# Reshaping a minibinder for a Myxococcia N-acetyltransferase

The target is an N-acetyltransferase family protein from Myxococcia.

Target sequence: MDADPAIRSATTADAAAITAIYAWYVENTVVTFEVDPVSAAEMARRIETVLAAHEWLVLERGSEMLGFAYASRFRERAAYAHATESTIYLRHGLEGQRLGGPLYAELARRTFARGYHHLVGAIALPNEPSVRLHERLGFQKAGHLVRIGYKLGRWVDVGNWQLERPQMR

Starting minibinder: GGDDEDKKMDEKYRKLMLAAWAKAEKLLAEFEEKQEKGEYTQELEDALANKLTDVRLYGALGRDGEAKEFLKKAQEIIDR

In silico complex, binder last:
């Protein structure tokens, strides 16, 4: 690999590349609870929705997309307006190359800079690499939902990890 | 192993993050003193929080030089 990876904001033109990365996880893993394929057109709509209020970032090397991360609304009721849900995916096969930290850190920086106070990651368990990524960046475990999901013929736990903007008393 | 190397690198960067954050906590105490005296604004608080976010996250990435620069900038914000 000749170029250093770079992080930038996504546009809807990235939908096909993002869909290609996501589709592997949808089909082959419990990492996402998405069960049916997501079209590039639907992904473009999701990108547009996120960018209206939050950040969607892509990690790329030259013209090759290596991963993406975004924040989205945590819950609909108004009191949650300062909280976000955070999401990160790397292209399958790149997970052990330590690419997730810079991408996820930049998402957090930009999300807090927009005035949000929290990121909450949902992790299908077990997933030690994802847990280590979250905890290395300062996320703390905030919840554990036992057998809350069902996919690929098995019940799946979900844990929540929360990062809070530095807080004055 | 790759997994064992990842665990060791994660612990190294976690320790660097905690060291940088310990210095940042002293700045939080100084800012709390400003708050008690009524010398803060929401703009100042937001600017400080954003810069301390940089300290924590760059420390977590093993980028100590940048974390130290962000600590200097956080101090400058307090000194306004």
């Amino acid at each position: 690999m000749d170029a250093d990876p770079a992080i930038r904001s996504a546009t809807t033109a990235d939908a096909a590349a993002i869909t290609a990365i996501y589709a592997w996880y949808v089909e082959n893993t419990v990492v996402t609870f998405e069960v049916d394929p997501v079209s590039a057109a639907e992904m473009a709509r999701r990108i547009e929705t996120v960018l209206a209020a939050h950040e969607w970032l892509v990690l790329e090397r030259g013209s090759e997309m290596l991963g993406f991360a975004y924040a989205s609304r945590f819950r609909e009721r108004a009191a949650y307006a300062h909280a976000t849900e955070s999401t990160i995916y790397l292209r399958h096969g790149l997970e052990g190359q330590r690419l997730g930290g810079p991408l996820y850190a930049e998402l957090a920086r930009r999300t807090f800079a927009r005035g949000y106070h929290h990121l909450v990651g949902a992790i299908a368990l077990p997933n030690e690499p994802s847990v280590r990524l979250h905890e290395r960046l300062g996320f703390q475990k905030a919840g554990h939902l036992v057998r809350i999901g069902y996919k690929l013929g098995r019940w799946v736990d979900v844990g929540n990890w929360q990062l809070e903007r530095p807080q004055m008393r | 192993g790759g997994d064992d190397e990842d665990k060791k690198m994660d612990e190294k960067y976690r320790k660097l993050m905690l060291a940088a954050w310990a210095k940042a906590e002293k700045l939080l105490a100084e800012f709390e003193e400003k708050q008690e005296k009524g010398e803060y604004t929401q703009e100042l608080e937001d600017a400080l929080a954003n810069k301390l976010t940089d300290v924590r996250l760059y420390g977590a990435l093993g980028r100590d030089g940048e974390a130290k620069e962000f600590l200097k900038k956080a101090q400058e914000i307090i000194d306004r």

All structures and outcomes here are computed predictions, unverified by measurement.

## Step 1: Asn50Phe and Asp79Asn

Versus the starting design, this variant is probably a far stronger binder. On binder helix 2, Asn50 only grazes target Phe112 and Ala113, whereas phenylalanine rests against Ala113, plausibly suiting that nonpolar patch. Binder position 79, on helix 3, makes no lasting contact either way. Neither substitution is tested alone, and both enter the template, the best design so far.

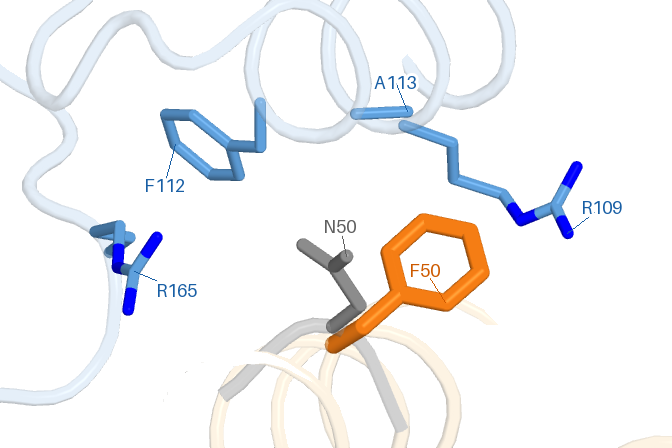
Asn50Phe, with the old side chain gray, the new one orange, and target Arg109, Phe112, Ala113 and Arg165 blue. In every panel, a dashed line is a polar contact in that particular model; some don't hold up in repeat predictions, and the text doesn't count them.

## Step 2: Tyr13Met and Tyr40Trp

Adding these substitutions should make binding much weaker. The replacements still meet target Pro102 from helix 1 and Arg169 from a loop, respectively, but binder Asp6, Leu52 and Ala60 lose contacts elsewhere, suggesting a shifted fit. Both tyrosines stay.

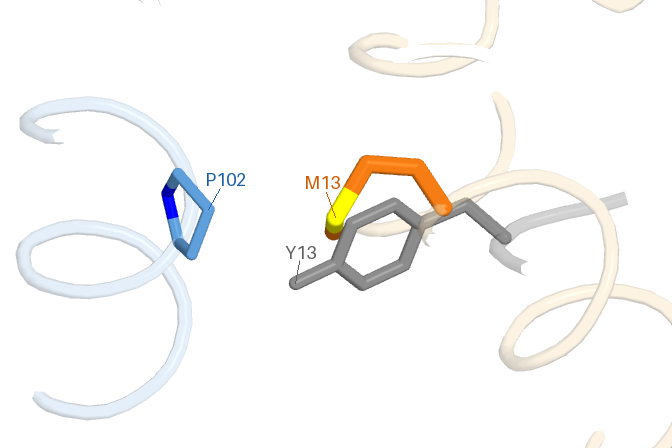
Tyr13Met beside target Pro102.

## Step 3: Lys23Glu and Gly65Pro

For this pair, the predicted verdict is favorable. Neither position, on helices 1 and 3 respectively, steadily touches the target before or after, so contacts do not explain the gain. Both substitutions join the template.

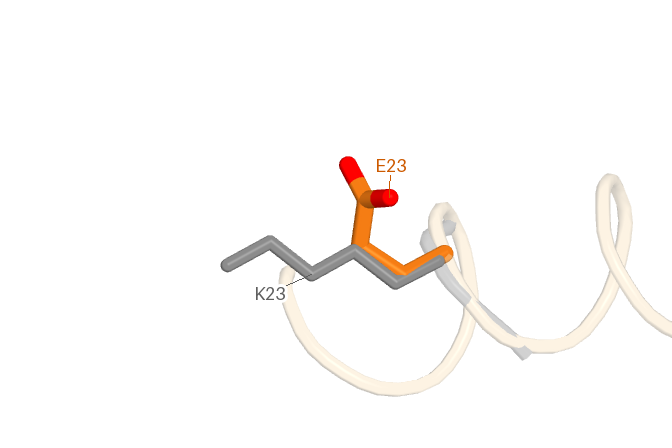
Lys23Glu, with no target residue near enough to draw.

## Step 4: Phe31Trp and Leu57Phe

With these substitutions, modelled binding goes down. Tryptophan on helix 1 leans on target Met168, which Phe31 only brushes. On helix 2, Phe57 keeps leucine's target partners Ala105, Arg109 and Leu137 and adds Ala108 and Leu163. However, binder Tyr58 lets go of target Arg109, perhaps through crowding. Neither is kept.

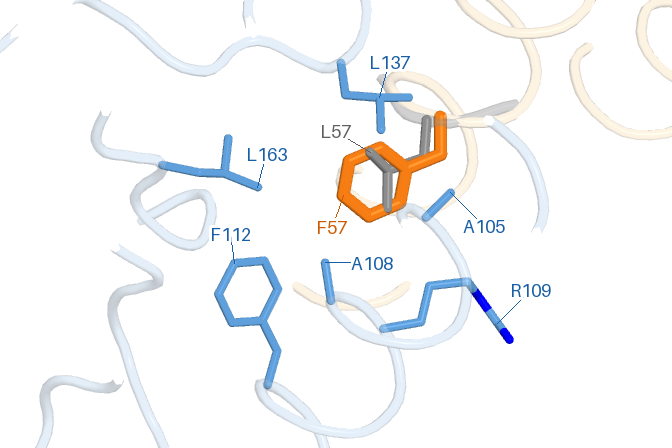
Leu57Phe among target Ala105, Ala108, Arg109, Phe112, Leu137 and Leu163.

## Step 5: Tyr40Leu and Phe50Asn

This change seems to do little to predicted binding. Leu40 gives up tyrosine's hydrogen bond to target Arg169, and Asn50 largely withdraws from target Phe112 and Ala113. New contacts from binder Ala49 and Gln75 may compensate, but the result cautions against crediting step 1 to Phe50 alone. The template stands.

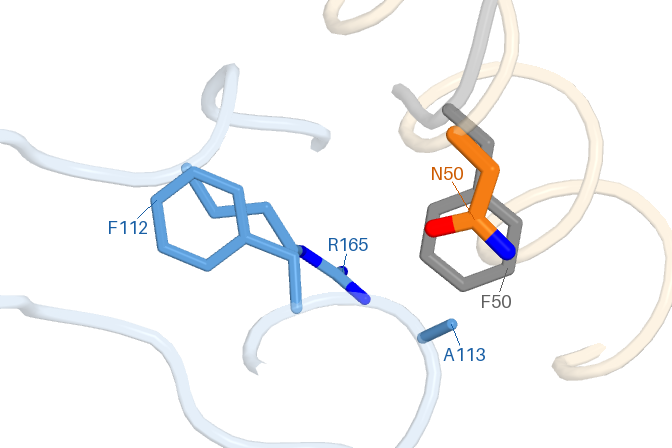
Phe50Asn near target Phe112, Ala113 and Arg165.

## Step 6: Gln42Asn and Glu45Gly

These helix 2 substitutions leave predicted binding about equally good. Position 42 hardly engages the target to begin with. Gly45 loses glutamate's salt bridge to target Arg169 and most of its contact with Met168, suggesting those are dispensable. Neither is adopted.

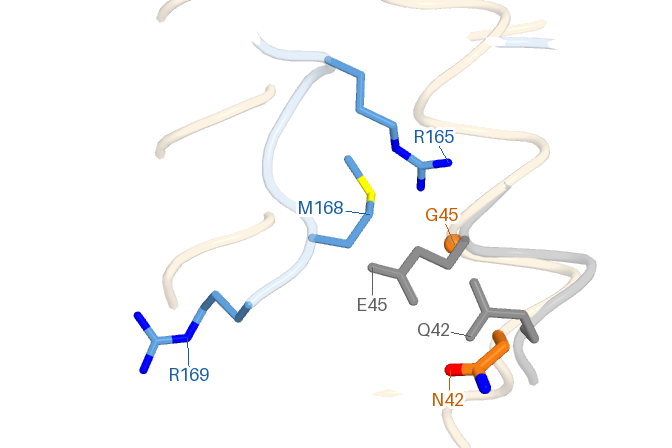
Glu45Gly and Gln42Asn near target Arg165, Met168 and Arg169.

## Step 7: Asp10Tyr and Leu52Tyr

Versus the template, this variant is probably a far weaker binder. On helix 1, Tyr10 forfeits aspartate's salt bridge to target Arg98. On helix 2, Tyr52 keeps leucine's contact with target Pro166 and reaches Met168. Lost charge pairing or added bulk could be responsible, and both substitutions are dropped.

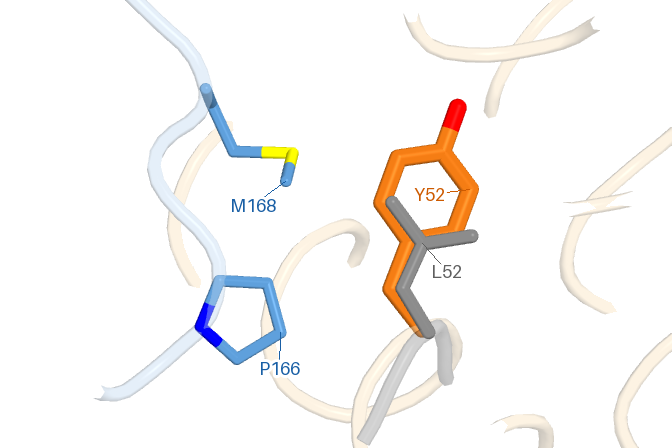
Leu52Tyr beside target Pro166 and Met168.

## Step 8: Leu48Phe and Gln75Met

Adding this pair should make binding weaker. Position 48 on helix 2 still lies against target Met168, and position 75 on helix 3 still skims target Gln167, so contacts offer no explanation. The template is unchanged.

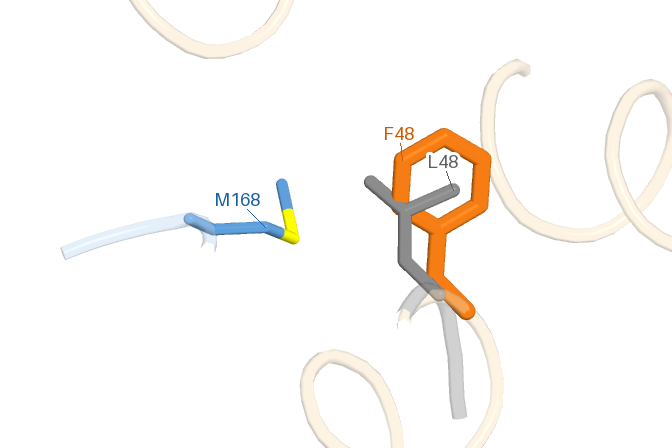
Leu48Phe beside target Met168.

## Step 9: Met9Asp and Tyr58Gln

Here the computed verdict is strongly unfavorable. Met9 on helix 1 lies across target Arg98 and Pro102, while the shorter aspartate holds neither, despite a charge that complements arginine. On helix 2, Gln58 loses tyrosine's hydrogen bond and packing with target Arg109. Both originals stay.

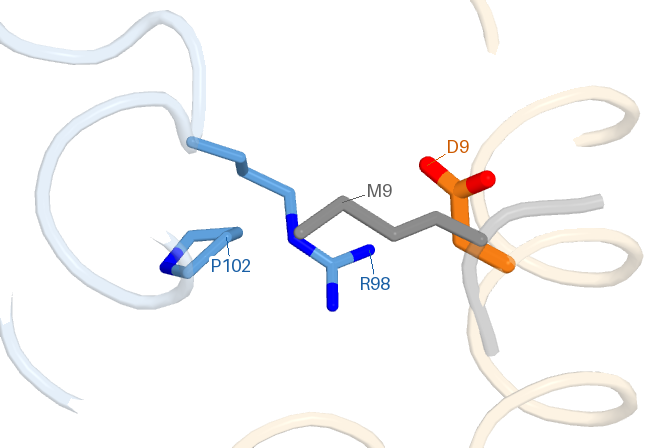
Met9Asp near target Arg98 and Pro102.

## Step 10: Tyr13Phe and Tyr40Leu

With this pair, expected binding goes down. Phe13 still meets target Pro102, while Leu40 loses the hydrogen bond to target Arg169. Because Tyr40Leu is tolerated in step 5, suspicion falls on removing the Tyr13 hydroxyl, although it shows no hydrogen bond to the target. Neither is kept.

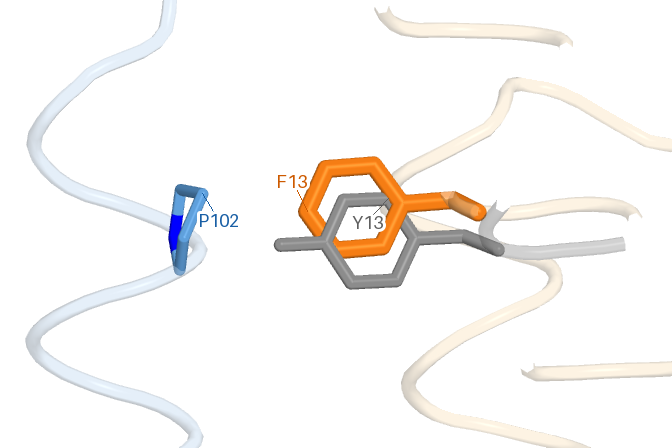
Tyr13Phe beside target Pro102.

## Step 11: Phe31His and Leu48Arg

This change seems to hurt predicted binding badly. His31 loses phenylalanine's faint touch on target Met168, and Arg48 only grazes that methionine where leucine sits snugly. A charged group is probably a poor partner for its nonpolar side chain. The template stands.

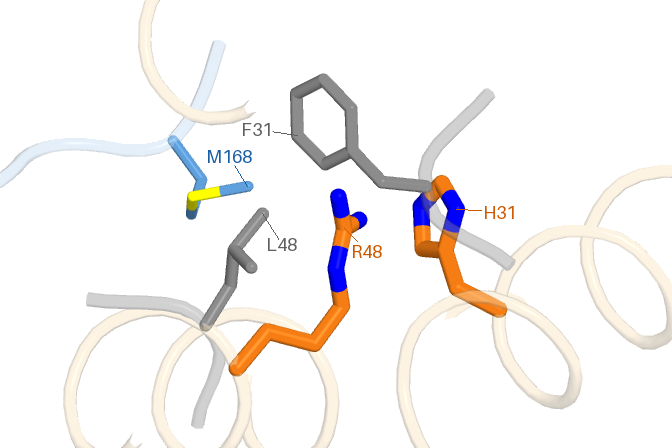
Leu48Arg and Phe31His around target Met168.

## Step 12: Ala49Met and Gln75Glu

These substitutions leave a weaker predicted binder. On helix 2, Met49 trades alanine's contact with target Arg165 for Pro166, Gln167 and Met168, possibly displacing binder Leu52, which loses Pro166. Glu75 gives up a marginal contact with target Gln167. Both are discarded.

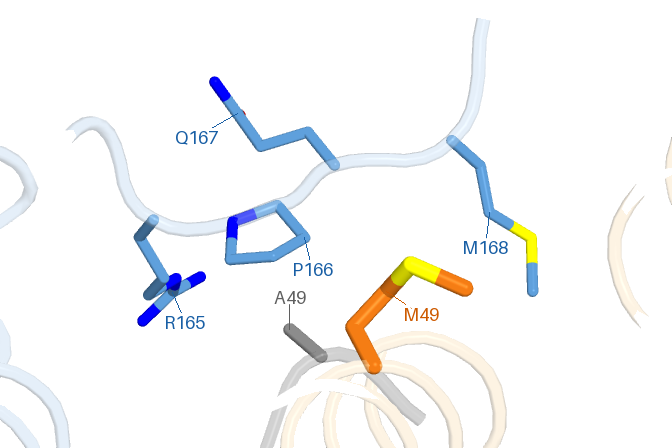
Ala49Met along target Arg165, Pro166, Gln167 and Met168.

## Step 13: Leu48Phe and Arg63Leu

Against the template, this variant is expected to bind far more weakly. Phe48 retains target Met168. The binder's loop residue Arg63 rests against target Arg98 despite their like charges, whereas leucine turns to target Arg136. Binder Ala60 and Leu61 also gain backbone hydrogen bonds to Arg136, hinting at local rearrangement. Neither substitution is kept.

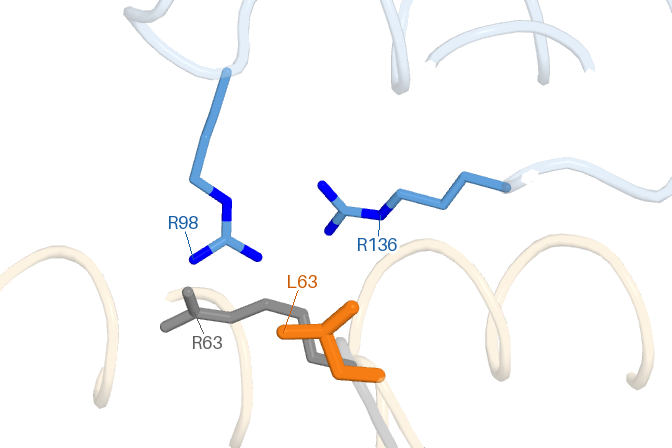
Arg63Leu near target Arg98 and Arg136.

## Step 14: Arg63Gln and Gln75Phe

Adding these substitutions should make little difference to binding. Gln63 removes the repulsion with target Arg98 but also most of the packing, effects that may cancel. Phe75 settles against target Pro166 where glutamine only skims Gln167. The template is unchanged.

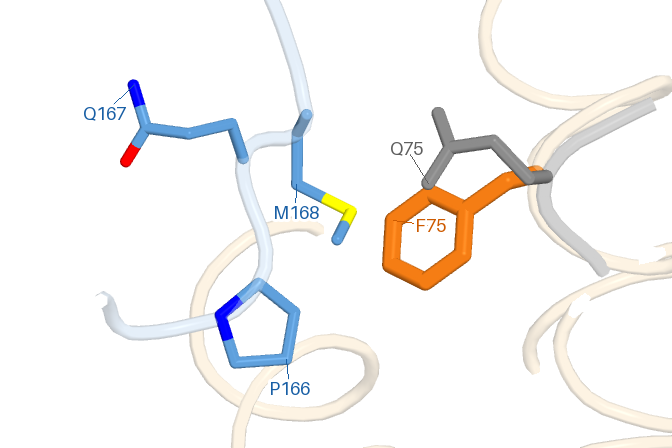
Gln75Phe near target Pro166, Gln167 and Met168.

## Step 15: Glu45Tyr and Leu57Phe

For this pair, the predicted verdict is strongly unfavorable. Tyr45 keeps target Met168 but loses the Arg169 salt bridge, a loss tolerated in step 6. Phe57 again reaches target Ala108 and Leu163, and binder Tyr58 again loses its hydrogen bond to target Arg109, supporting the crowding idea. Both substitutions are dropped.

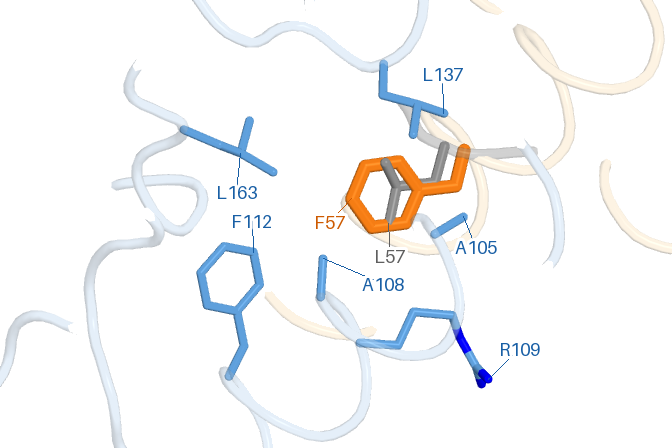
Leu57Phe surrounded by target Ala105, Ala108, Arg109, Phe112, Leu137 and Leu163.

## Step 16: Tyr40Leu and Lys51Ala

With these substitutions, modelled binding roughly stays put. Leu40 releases target Arg169, while position 51 on helix 2 has no lasting contact in either form. As in step 5, the Tyr40 hydrogen bond looks optional. The template stands.

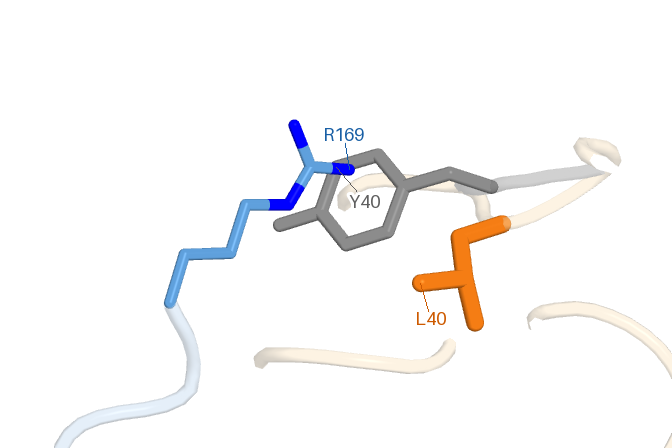
Tyr40Leu near target Arg169.

## Step 17: Asp46Glu and Leu48Phe

This change seems to hurt predicted binding. On helix 2, Glu46 keeps aspartate's charge yet loses its salt bridge to target Arg165, suggesting that length matters. Phe48 still meets target Met168, but it also appears in the setbacks of steps 8 and 13, so the cause is uncertain. Neither is kept.

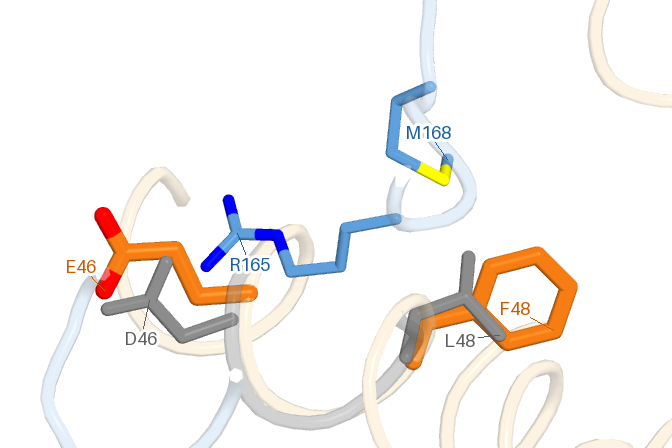
Leu48Phe and Asp46Glu near target Arg165 and Met168.

## Step 18: Phe50Tyr and Asp54Gln

These helix 2 substitutions leave a much weaker predicted binder. Tyr50 keeps target Ala113 but trades Phe112 for packing and a hydrogen bond with Arg109. Neutral Gln54 loses aspartate's salt bridge to that arginine, and binder Tyr58 disengages too. The new bond apparently cannot replace the old arrangement, and both substitutions are discarded.

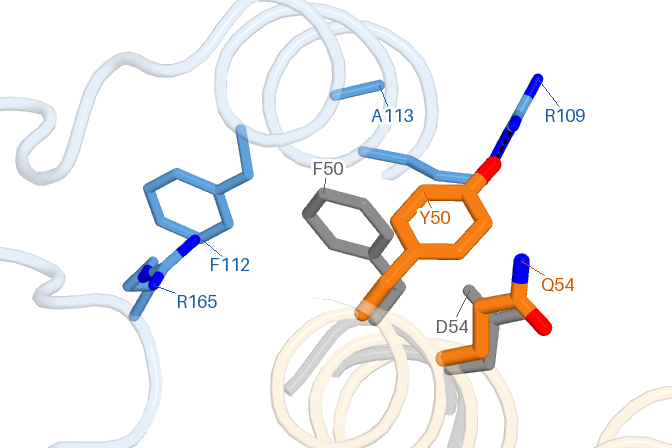
Phe50Tyr and Asp54Gln near target Arg109, Phe112, Ala113 and Arg165.

## The final design

The best design comes from step 3 and carries Lys23Glu, Asn50Phe, Gly65Pro and Asp79Asn. It is predicted to bind far better than the start, with a confidently modelled interface.

Final sequence: GGDDEDKKMDEKYRKLMLAAWAEAEKLLAEFEEKQEKGEYTQELEDALAFKLTDVRLYGALGRDPEAKEFLKKAQEIINR

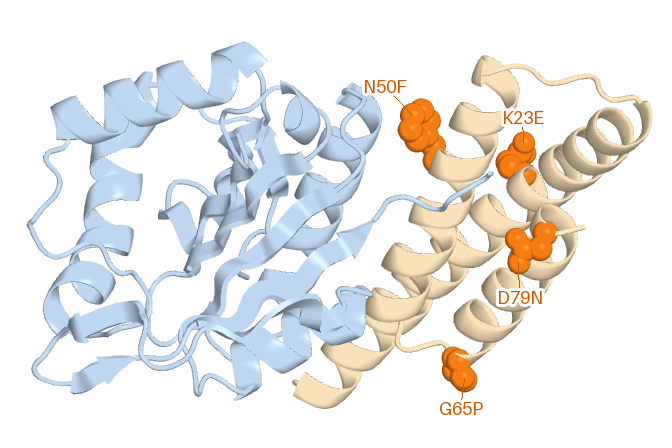
The final complex, with the target pale blue, the binder pale orange and the substituted side chains as orange spheres.

## What this target wants

Because substitutions come in pairs, lessons about single positions are inferences. The predictions favor compact nonpolar side chains on binder helix 2: Leu57 against target Ala105, Arg109 and Leu137, and Leu48, Ala49 and Leu52 along the target's Arg165 to Met168 loop. Binder Phe50 covers target Phe112 and Ala113, though it may not be essential.

Around that core, they favor acids and packing partners for the target's arginines. Binder Asp6, Asp10 and Met9 engage target Arg98, with binder Tyr13 on nearby target Pro102. Binder Asp54 and Tyr58 hold target Arg109, and binder Asp46 pairs with target Arg165. Contacts with target Arg169 appear optional.

The predictions disfavor removing Asp10, Asp46 or Asp54, replacing Tyr13, putting charge at binder positions 9 or 48, and enlarging positions 48, 49, 52 or 57, even when the bigger side chain touches more of the target.